# Mutating a minibinder against an MmcQ/YjbR family protein

The target is an MmcQ/YjbR family DNA-binding protein from Alphaproteobacteria.

Target sequence: MTPDELREIVLAFPGAEEGVSYGQPSFKVNGKFFTRLRREDQSVVLLDVSHDEREMLMEAEPATFHITPHYKDYPSVLARIGTLHPGSLRNFLDRRWRKIAPRKLVKARDAGA

The starting binder, 69 residues long: MKRFSKKEEEEKFEEVKELVKKNKEKFVKLHGEDIFNSAFNRLKELMKSDKSSRKADIFLYFFLKVFRQ

Folding the sequences together gives this model.
Amino acid sequence: MTPDELREIVLAFPGAEEGVSYGQPSFKVNGKFFTRLRREDQSVVLLDVSHDEREMLMEAEPATFHITPHYKDYPSVLARIGTLHPGSLRNFLDRRWRKIAPRKLVKARDAGA
Amino acid sequence: MKRFSKKEEEEKFEEVKELVKKNKEKFVKLHGEDIFNSAFNRLKELMKSDKSSRKADIFLYFFLKVFRQ
Repeated sequence: MTPDELREIVLAFPGAEEGVSYGQPSFKVNGKFFTRLRREDQSVVLLDVSHDEREMLMEAEPATFHITPHYKDYPSVLARIGTLHPGSLRNFLDRRWRKIAPRKLVKARDAGA
Repeated sequence: MKRFSKKEEEEKFEEVKELVKKNKEKFVKLHGEDIFNSAFNRLKELMKSDKSSRKADIFLYFFLKVFRQ
């Protein structure tokens, strides 16, 4: 996917807001970090990914999933958007979104969606 | 104990394949079908290689943990 496609997918989540972190595009929900695009490696930051899950992902798709020392100690994985499928991105983001979004917003989405 | 006979490896492999197939829908919902296919293909490769048994354990642990309740 392209950077513009990434932006469209992220902003489709209720309450997602675009900003800047580290001089690069970033996104928040409920004032909490949601995700961002790393321009240096064209990778999206996926939080709430356990260390075991990260190891599985990196072994399964090493061209897509990777990690750097900065993120190593966080429950996270980096995914290169050039090879990451949009459906997979939505699944990772949905898990993070449900964790950080206001309960009212989550309940409204579950009731109507 | 650390090494299985060829027949024991084949039997374990078939058990793992059935476990993965039973849980495919949950995995696909969580990660998508493309990641499922990549993970399953990699698991099959690792289980055919004696020196890759520890990496196969990573996949087995994750499939069991993710798909148990």

The target's site is mostly helical. It combines nonpolar residues (M56, L57, A60, F65, F92) with acidic ones (D52, E53, E55, E59, E61) and the polar H85, S88, N91 and R95. The binder meets it with helices 2, 3 and 4.

All structures and binding outcomes here are computed predictions, with no measurements behind them. Each mutant is made from, and compared with, the best design so far, called the incumbent.

## H31->T and D34->G

Is predicted binding diminished in the H31->T, D34->G mutant?

No, it is greatly enhanced. On binder helix 2, H31 hydrogen-bonds to target E53 and rests against E53 and F92. The smaller threonine keeps only the backbone hydrogen bond to target S88. On helix 3, glycine gives up D34's hydrogen bond to target H85 and just grazes E61.

Elsewhere, binder L30 gains a backbone hydrogen bond to target R95, and binder I58 meets target M56. Removing a bulky ring and a negative charge may help the binder settle onto this acidic site, though neither mutation is tested alone. This mutant becomes the incumbent.

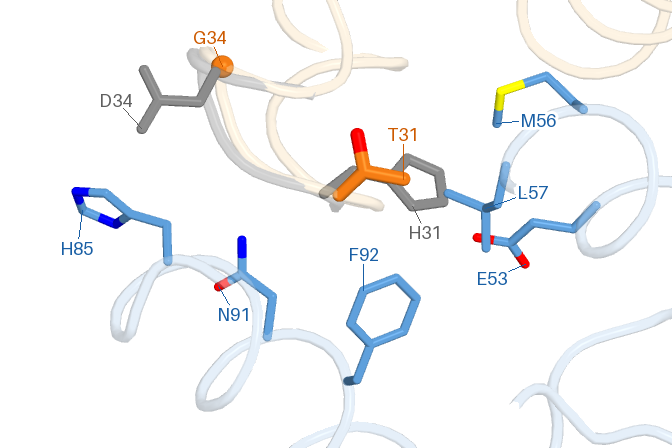
H31->T and D34->G, with old side chains in gray, new ones in orange, and target residues including E53, H85 and F92 in blue. The close-ups each come from a single predicted structure, whose polar contacts are dashed; the description keeps to bonds found in a majority of the models.

## L30->W and R42->K

Is L30->W with R42->K an upgrade?

No, it is predicted to be a large downgrade. Tryptophan lies against target R95 but loses L30's backbone hydrogen bond to it, while lysine preserves R42's salt bridge to target E59. Binder F27 also leaves target M56, and binder I35 leaves target L57 and F92, suggesting that the big ring pries the nonpolar surfaces apart. The incumbent stays.

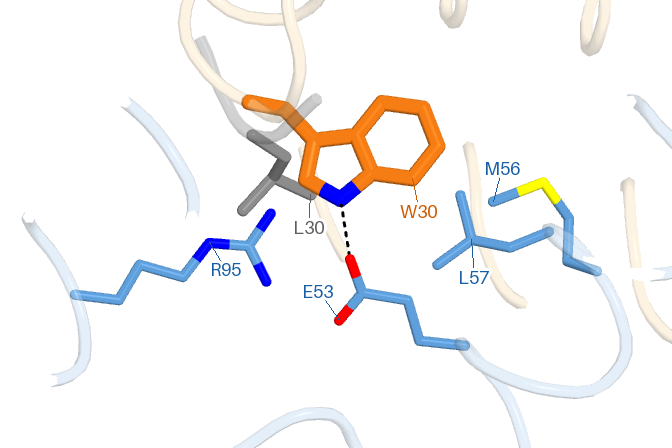
L30->W with target E53, M56, L57 and R95.

## K55->I and K65->E

True or false: K55->I with K65->E strengthens predicted binding.

False; it gets much weaker, and the binder cannot be placed reliably. In the incumbent, these helix 4 lysines form salt bridges, K55 with target E59 and K65 with target D52. The mutant removes both positive charges and puts an acid where D52 would probably repel it. Neither mutation is kept.

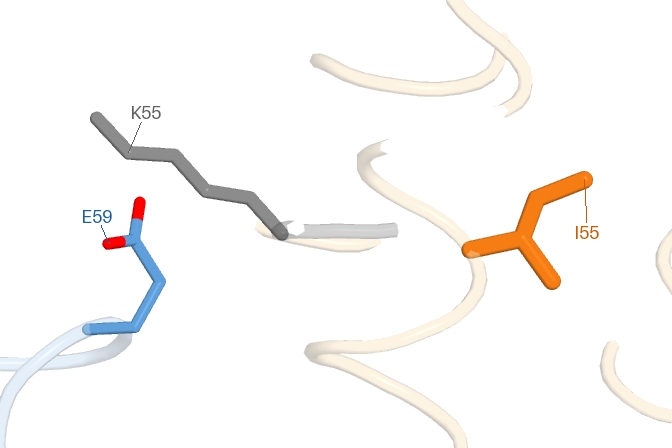
K55->I laid onto the incumbent's pose, beside target E59.

## T31->V and F59->L

Can you tell me whether T31->V with F59->L improves or worsens binding?

It improves predicted binding. Valine replaces threonine's hydroxyl with a methyl group, loses the backbone hydrogen bond to target S88, and only brushes E53, M56 and N91. On helix 4, leucine keeps F59's packing against target M56 and E59 but no longer reaches A60.

Binder I35 gains contact with target M56, and binder Y61 with target D52. Meanwhile binder K55 loses its salt bridge and binder I58 leaves M56. The nonpolar surfaces may fit better overall, but the credit cannot be divided between the mutations. Both join G34 in the new incumbent.

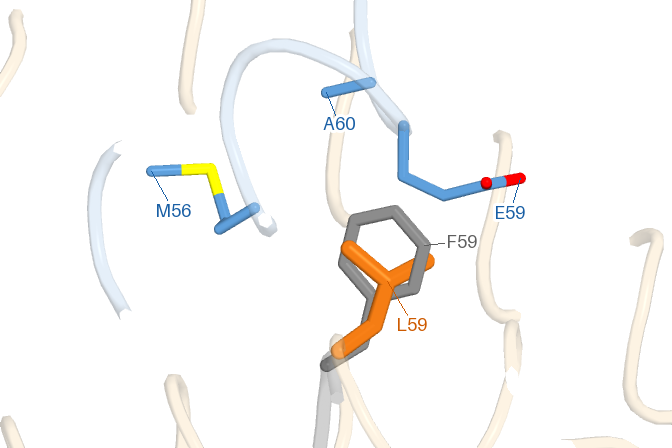
F59->L with target M56, E59 and A60.

## R42->V and F62->L

Would the binder bind better or worse after R42->V and F62->L?

Much worse, by prediction, with no dependable bound arrangement. Valine on helix 3 cannot replace R42's salt bridge to target E59. Leucine on helix 4 offers less surface than the F62 ring, which spans target D52, E53 and M56. Either loss could be responsible, and the incumbent stands.

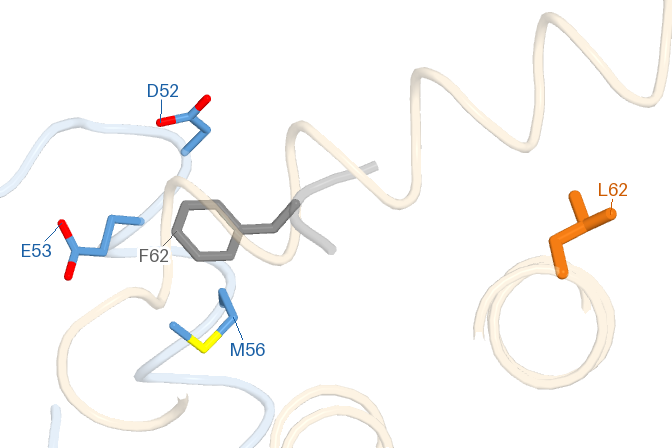
F62->L laid onto the incumbent's pose, with target D52, E53 and M56.

## I35->T and K55->R

Is binding diminished in the I35->T, K55->R mutant?

No, predicted binding is about the same. On helix 3, I35 nestles against target M56, L57, F65 and F92, whereas threonine hydrogen-bonds to target E61 and S88. Arginine at 55 restores a salt bridge to target E59.

Binder helix 2 gains backbone hydrogen bonds to target S88 and N91, but binder S38 loses its packing on target A60 and its hydrogen bond to E61. Gains and losses seem to cancel, and the incumbent stays.

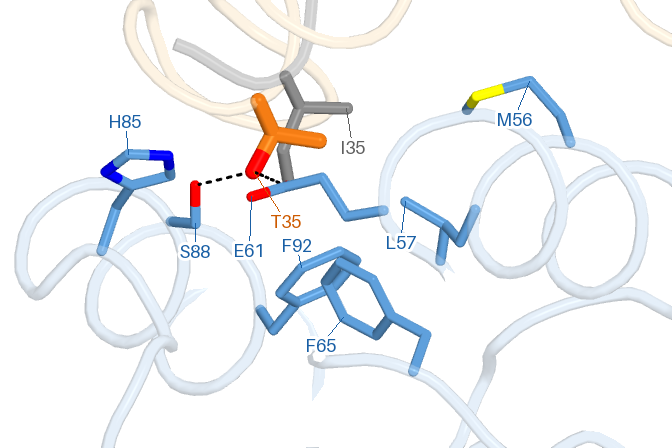
I35->T with target M56, L57, E61, F65, S88 and F92.

## K12->A and K55->R

Is K12->A with K55->R an upgrade?

No, the prediction is more of a sidegrade. Binder position 12, on helix 1, makes no lasting target contact as either residue. R55 again adds a salt bridge to target E59, apparently to little effect, perhaps because binder R42 already pairs with that acid. Neither mutation is carried forward.

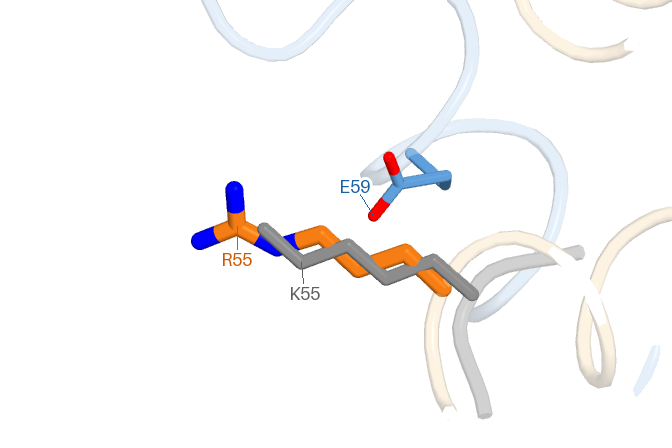
K55->R beside target E59.

## L30->Q and I35->Q

True or false: L30->Q with I35->Q strengthens binding.

False; modelled binding gets far weaker. The binder adopts a different pose, in which neither glutamine holds onto the target. L30's backbone bond to target R95 is gone, as is I35's packing against target M56, L57, F65 and F92. A long polar amide probably suits that nonpolar patch poorly. The incumbent remains.

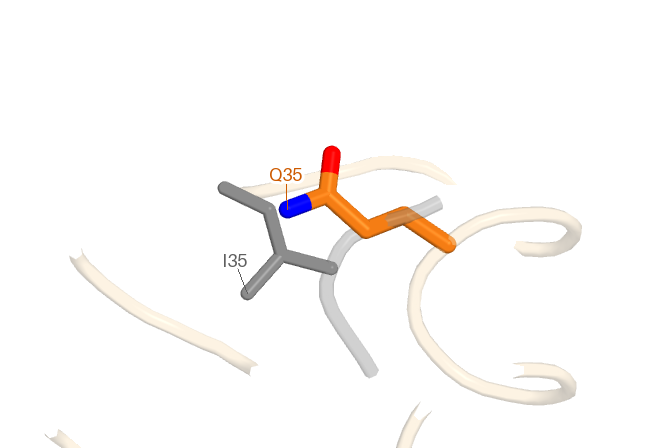
I35->Q with the old binder laid onto the new pose, and no target residue near enough to draw.

## K55->I and I58->K

Can you tell me whether K55->I with I58->K improves or worsens binding?

It worsens predicted binding sharply. Isoleucine at 55 still touches target E59, and lysine at 58 adds a salt bridge to that position's packing against target E55. Binder A39 gains contact with target M56, while binder L59 loses target E59. These small shifts do not explain so large a drop. The mutant is set aside.

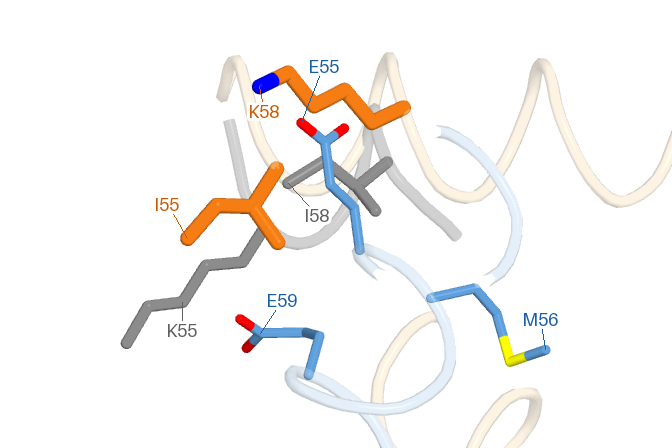
I58->K and K55->I with target E55, M56 and E59.

## V28->I and V31->P

Would the binder bind better or worse after V28->I and V31->P?

Far worse, according to the prediction. Binder position 28 has no steady contact before or after, and proline rests on target N91, which V31 only brushes. However, proline lacks a backbone NH and may distort helix 2. That would fit binder F27 leaving target M56 and binder L30 losing its bond to target R95. Binder Y61 also leaves target D52. The incumbent holds.

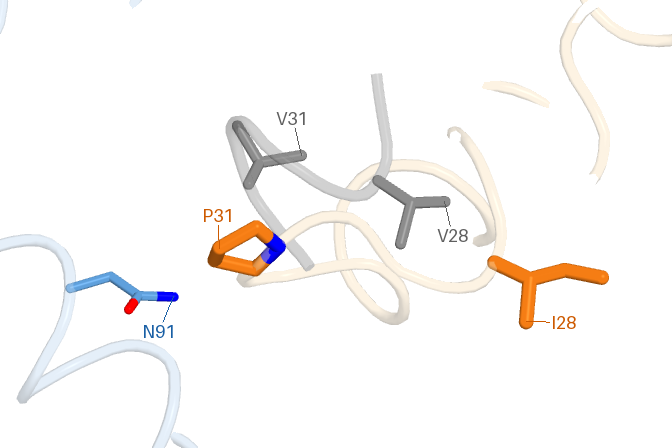
V31->P and V28->I near target N91, with the old binder laid onto the new pose.

## L59->K and Y61->F

Is binding diminished in the L59->K, Y61->F mutant?

Yes, predicted binding is greatly diminished, and no convincing complex emerges. Binder L59 lies against target M56 and E59. Lysine might suit the acid, but burying its charge beside methionine is probably costly. Phenylalanine also removes the hydroxyl of Y61, which sits against target D52, so the blame may be shared. Both mutations are dropped.

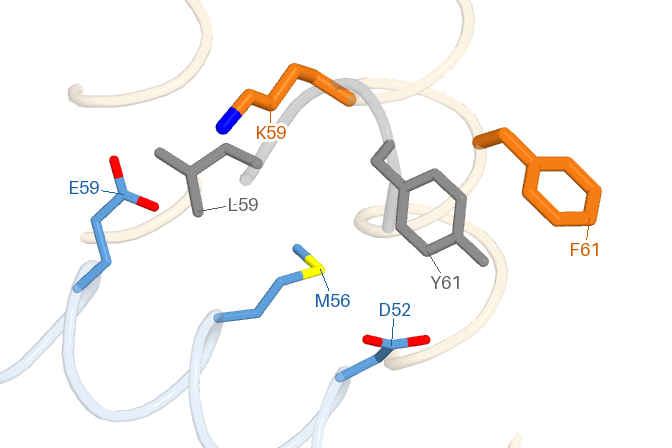
L59->K and Y61->F with target D52, M56 and E59.

## K22->S and R42->E

Is K22->S with R42->E an upgrade?

No, it is a steep predicted downgrade that leaves the binder's placement uncertain. K22, on helix 1, has no stable target contact, so the charge reversal at 42 is the likelier cause. It replaces a salt bridge to target E59 with a probable repulsion. The incumbent is unchanged.

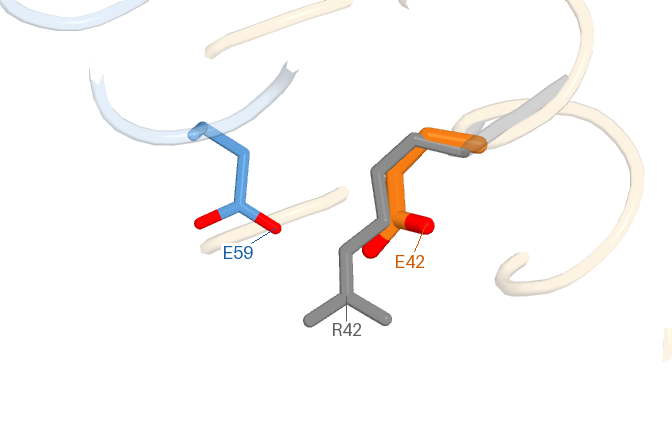
R42->E beside target E59.

## V28->I and I35->F

True or false: V28->I with I35->F strengthens binding.

False; computed binding is much weaker. Binder position 28 still makes no steady contact. Phenylalanine keeps I35's contacts with target M56, L57 and F65, and trades F92 for A60 and E61.

New contacts appear, including a backbone hydrogen bond from binder G34 to target H85. Yet binder F27 leaves target M56, L30 loses its bond to target R95, and S38 leaves target A60. The ring may be too bulky for its neighbors to stay seated. Neither mutation is kept.

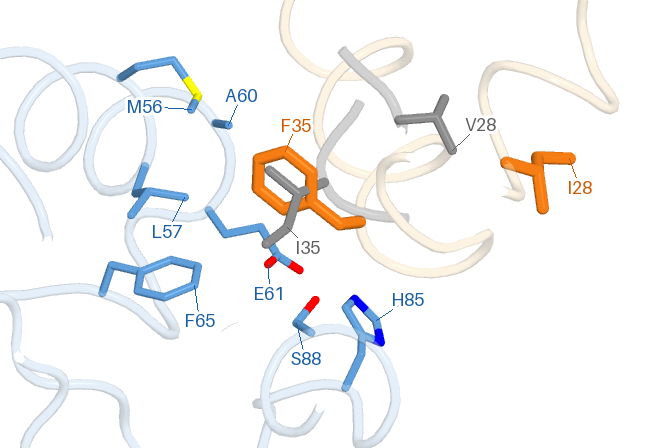
I35->F and V28->I with target M56, L57, A60, E61 and F65.

## F27->V and S38->M

Can you tell me whether F27->V with S38->M improves or worsens binding?

It is predicted to worsen it greatly, and no trustworthy pose is found. Valine may be too short to reach target M56 as F27 does. The small S38 fits against target A60 and hydrogen-bonds to E61, where methionine lacks the hydroxyl and could crowd the interface. The incumbent stays.

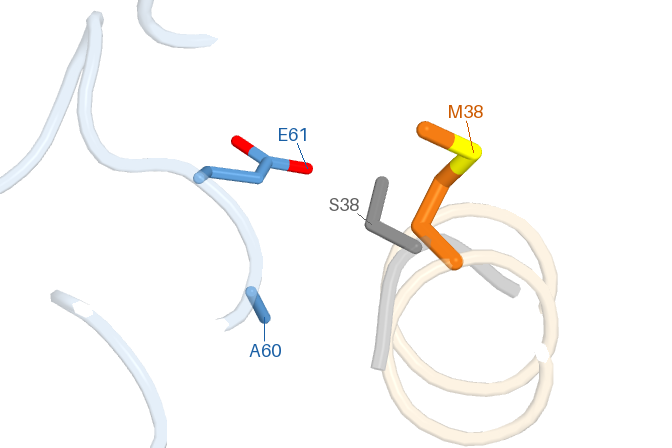
S38->M laid onto the incumbent's pose, with target A60 and E61.

## S5->T and Y61->N

Would the binder bind better or worse after S5->T and Y61->N?

Neither; binding is expected to be similar. Binder position 5 lies in a loop and makes no lasting target contact either way. Asparagine gives up Y61's packing against target D52, which suggests that this contact is dispensable. The incumbent is retained.

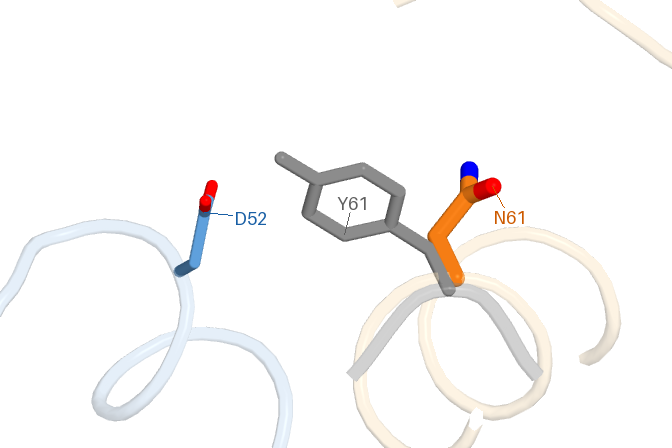
Y61->N with target D52.

## F27->W and I35->F

Is binding diminished in the F27->W, I35->F mutant?

Yes, severely, in the prediction. Tryptophan loses F27's contact with target M56, and F35 again reaches target A60 and E61 in place of F92. Binder I58 and L59 gain some packing, but L30's bond to target R95 disappears, as does the packing of S38 on target A60 and Y61 on target D52. Both F35 mutants fare badly, which points to excess bulk there without isolating it. This one is also dropped.

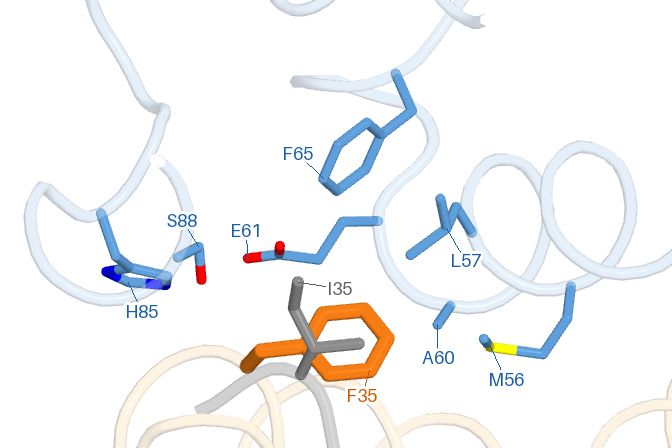
I35->F with target M56, L57, A60, E61 and F65.

## A39->T and L46->P

Is A39->T with L46->P an upgrade?

No, it is a major predicted downgrade, with no well-defined docking. Both helix 3 residues only skim the target, A39 at M56 and A60, and L46 at E59, so lost contacts explain little. Proline may break the helix, and threonine may need more room than alanine's spot allows. The incumbent stands.

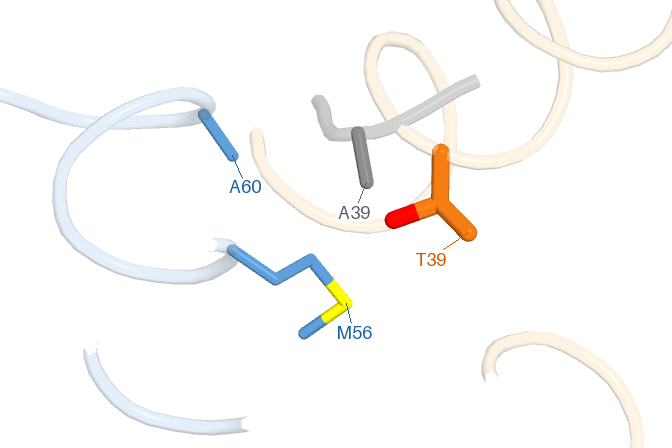
A39->T with target M56 and A60.

## L30->K and F62->Y

True or false: L30->K with F62->Y strengthens binding.

False; predicted binding is essentially unchanged. Lysine preserves L30's backbone hydrogen bond to target R95, and tyrosine covers target D52, E53 and M56 just as F62 does. The added charge and hydroxyl find no new partners, and neither mutation is adopted.

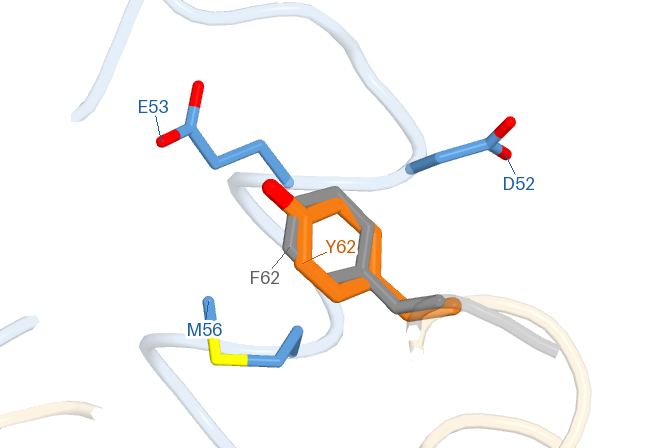
F62->Y with target D52, E53 and M56.

## What does this target want from a binder?

The best design is the incumbent produced by T31->V and F59->L. It differs from the start by H31->V, D34->G and F59->L, and is predicted to bind far better, with a confidently modelled interface.

Final sequence: MKRFSKKEEEEKFEEVKELVKKNKEKFVKLVGEGIFNSAFNRLKELMKSDKSSRKADILLYFFLKVFRQ

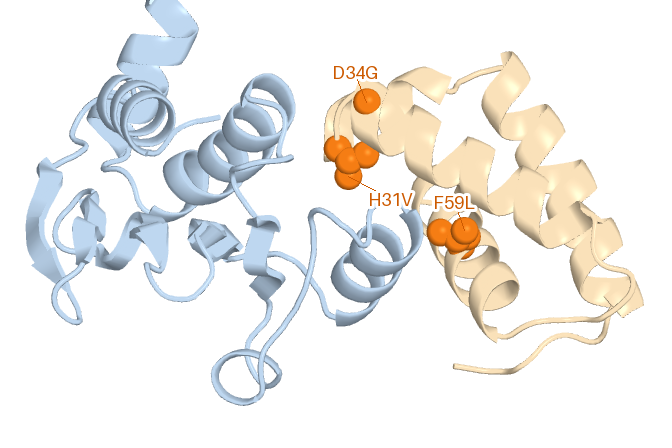
The final complex, with the target pale blue, the binder pale orange, and H31->V, D34->G and F59->L marked by orange spheres.

The predictions favor nonpolar cover for target M56, supplied by binder F27, I35, L59 and an aromatic ring at 62. Position 35 appears to need a compact, branched side chain: threonine is tolerated, while mutants with glutamine or phenylalanine fare badly. Small residues seem to suit binder positions 31, 34, 38 and 39, with S38 hydrogen-bonding to target E61.

They also favor positive charges facing the target's acids, with binder R42 paired to E59, R54 to E55 and K65 to D52. Lysine or arginine serves at 55, although extra salt bridges guarantee no gain. Leucine or lysine at binder position 30 preserves the backbone hydrogen bond to target R95, and every mutant seen to lose that bond is predicted to bind much worse.

Because the mutations come in pairs, these preferences are inferences. The predictions argue against acids facing acids, bulkier rings at binder positions 27, 30 and 35, isoleucine at 55, a charge at 59, and proline in the helices that meet the target.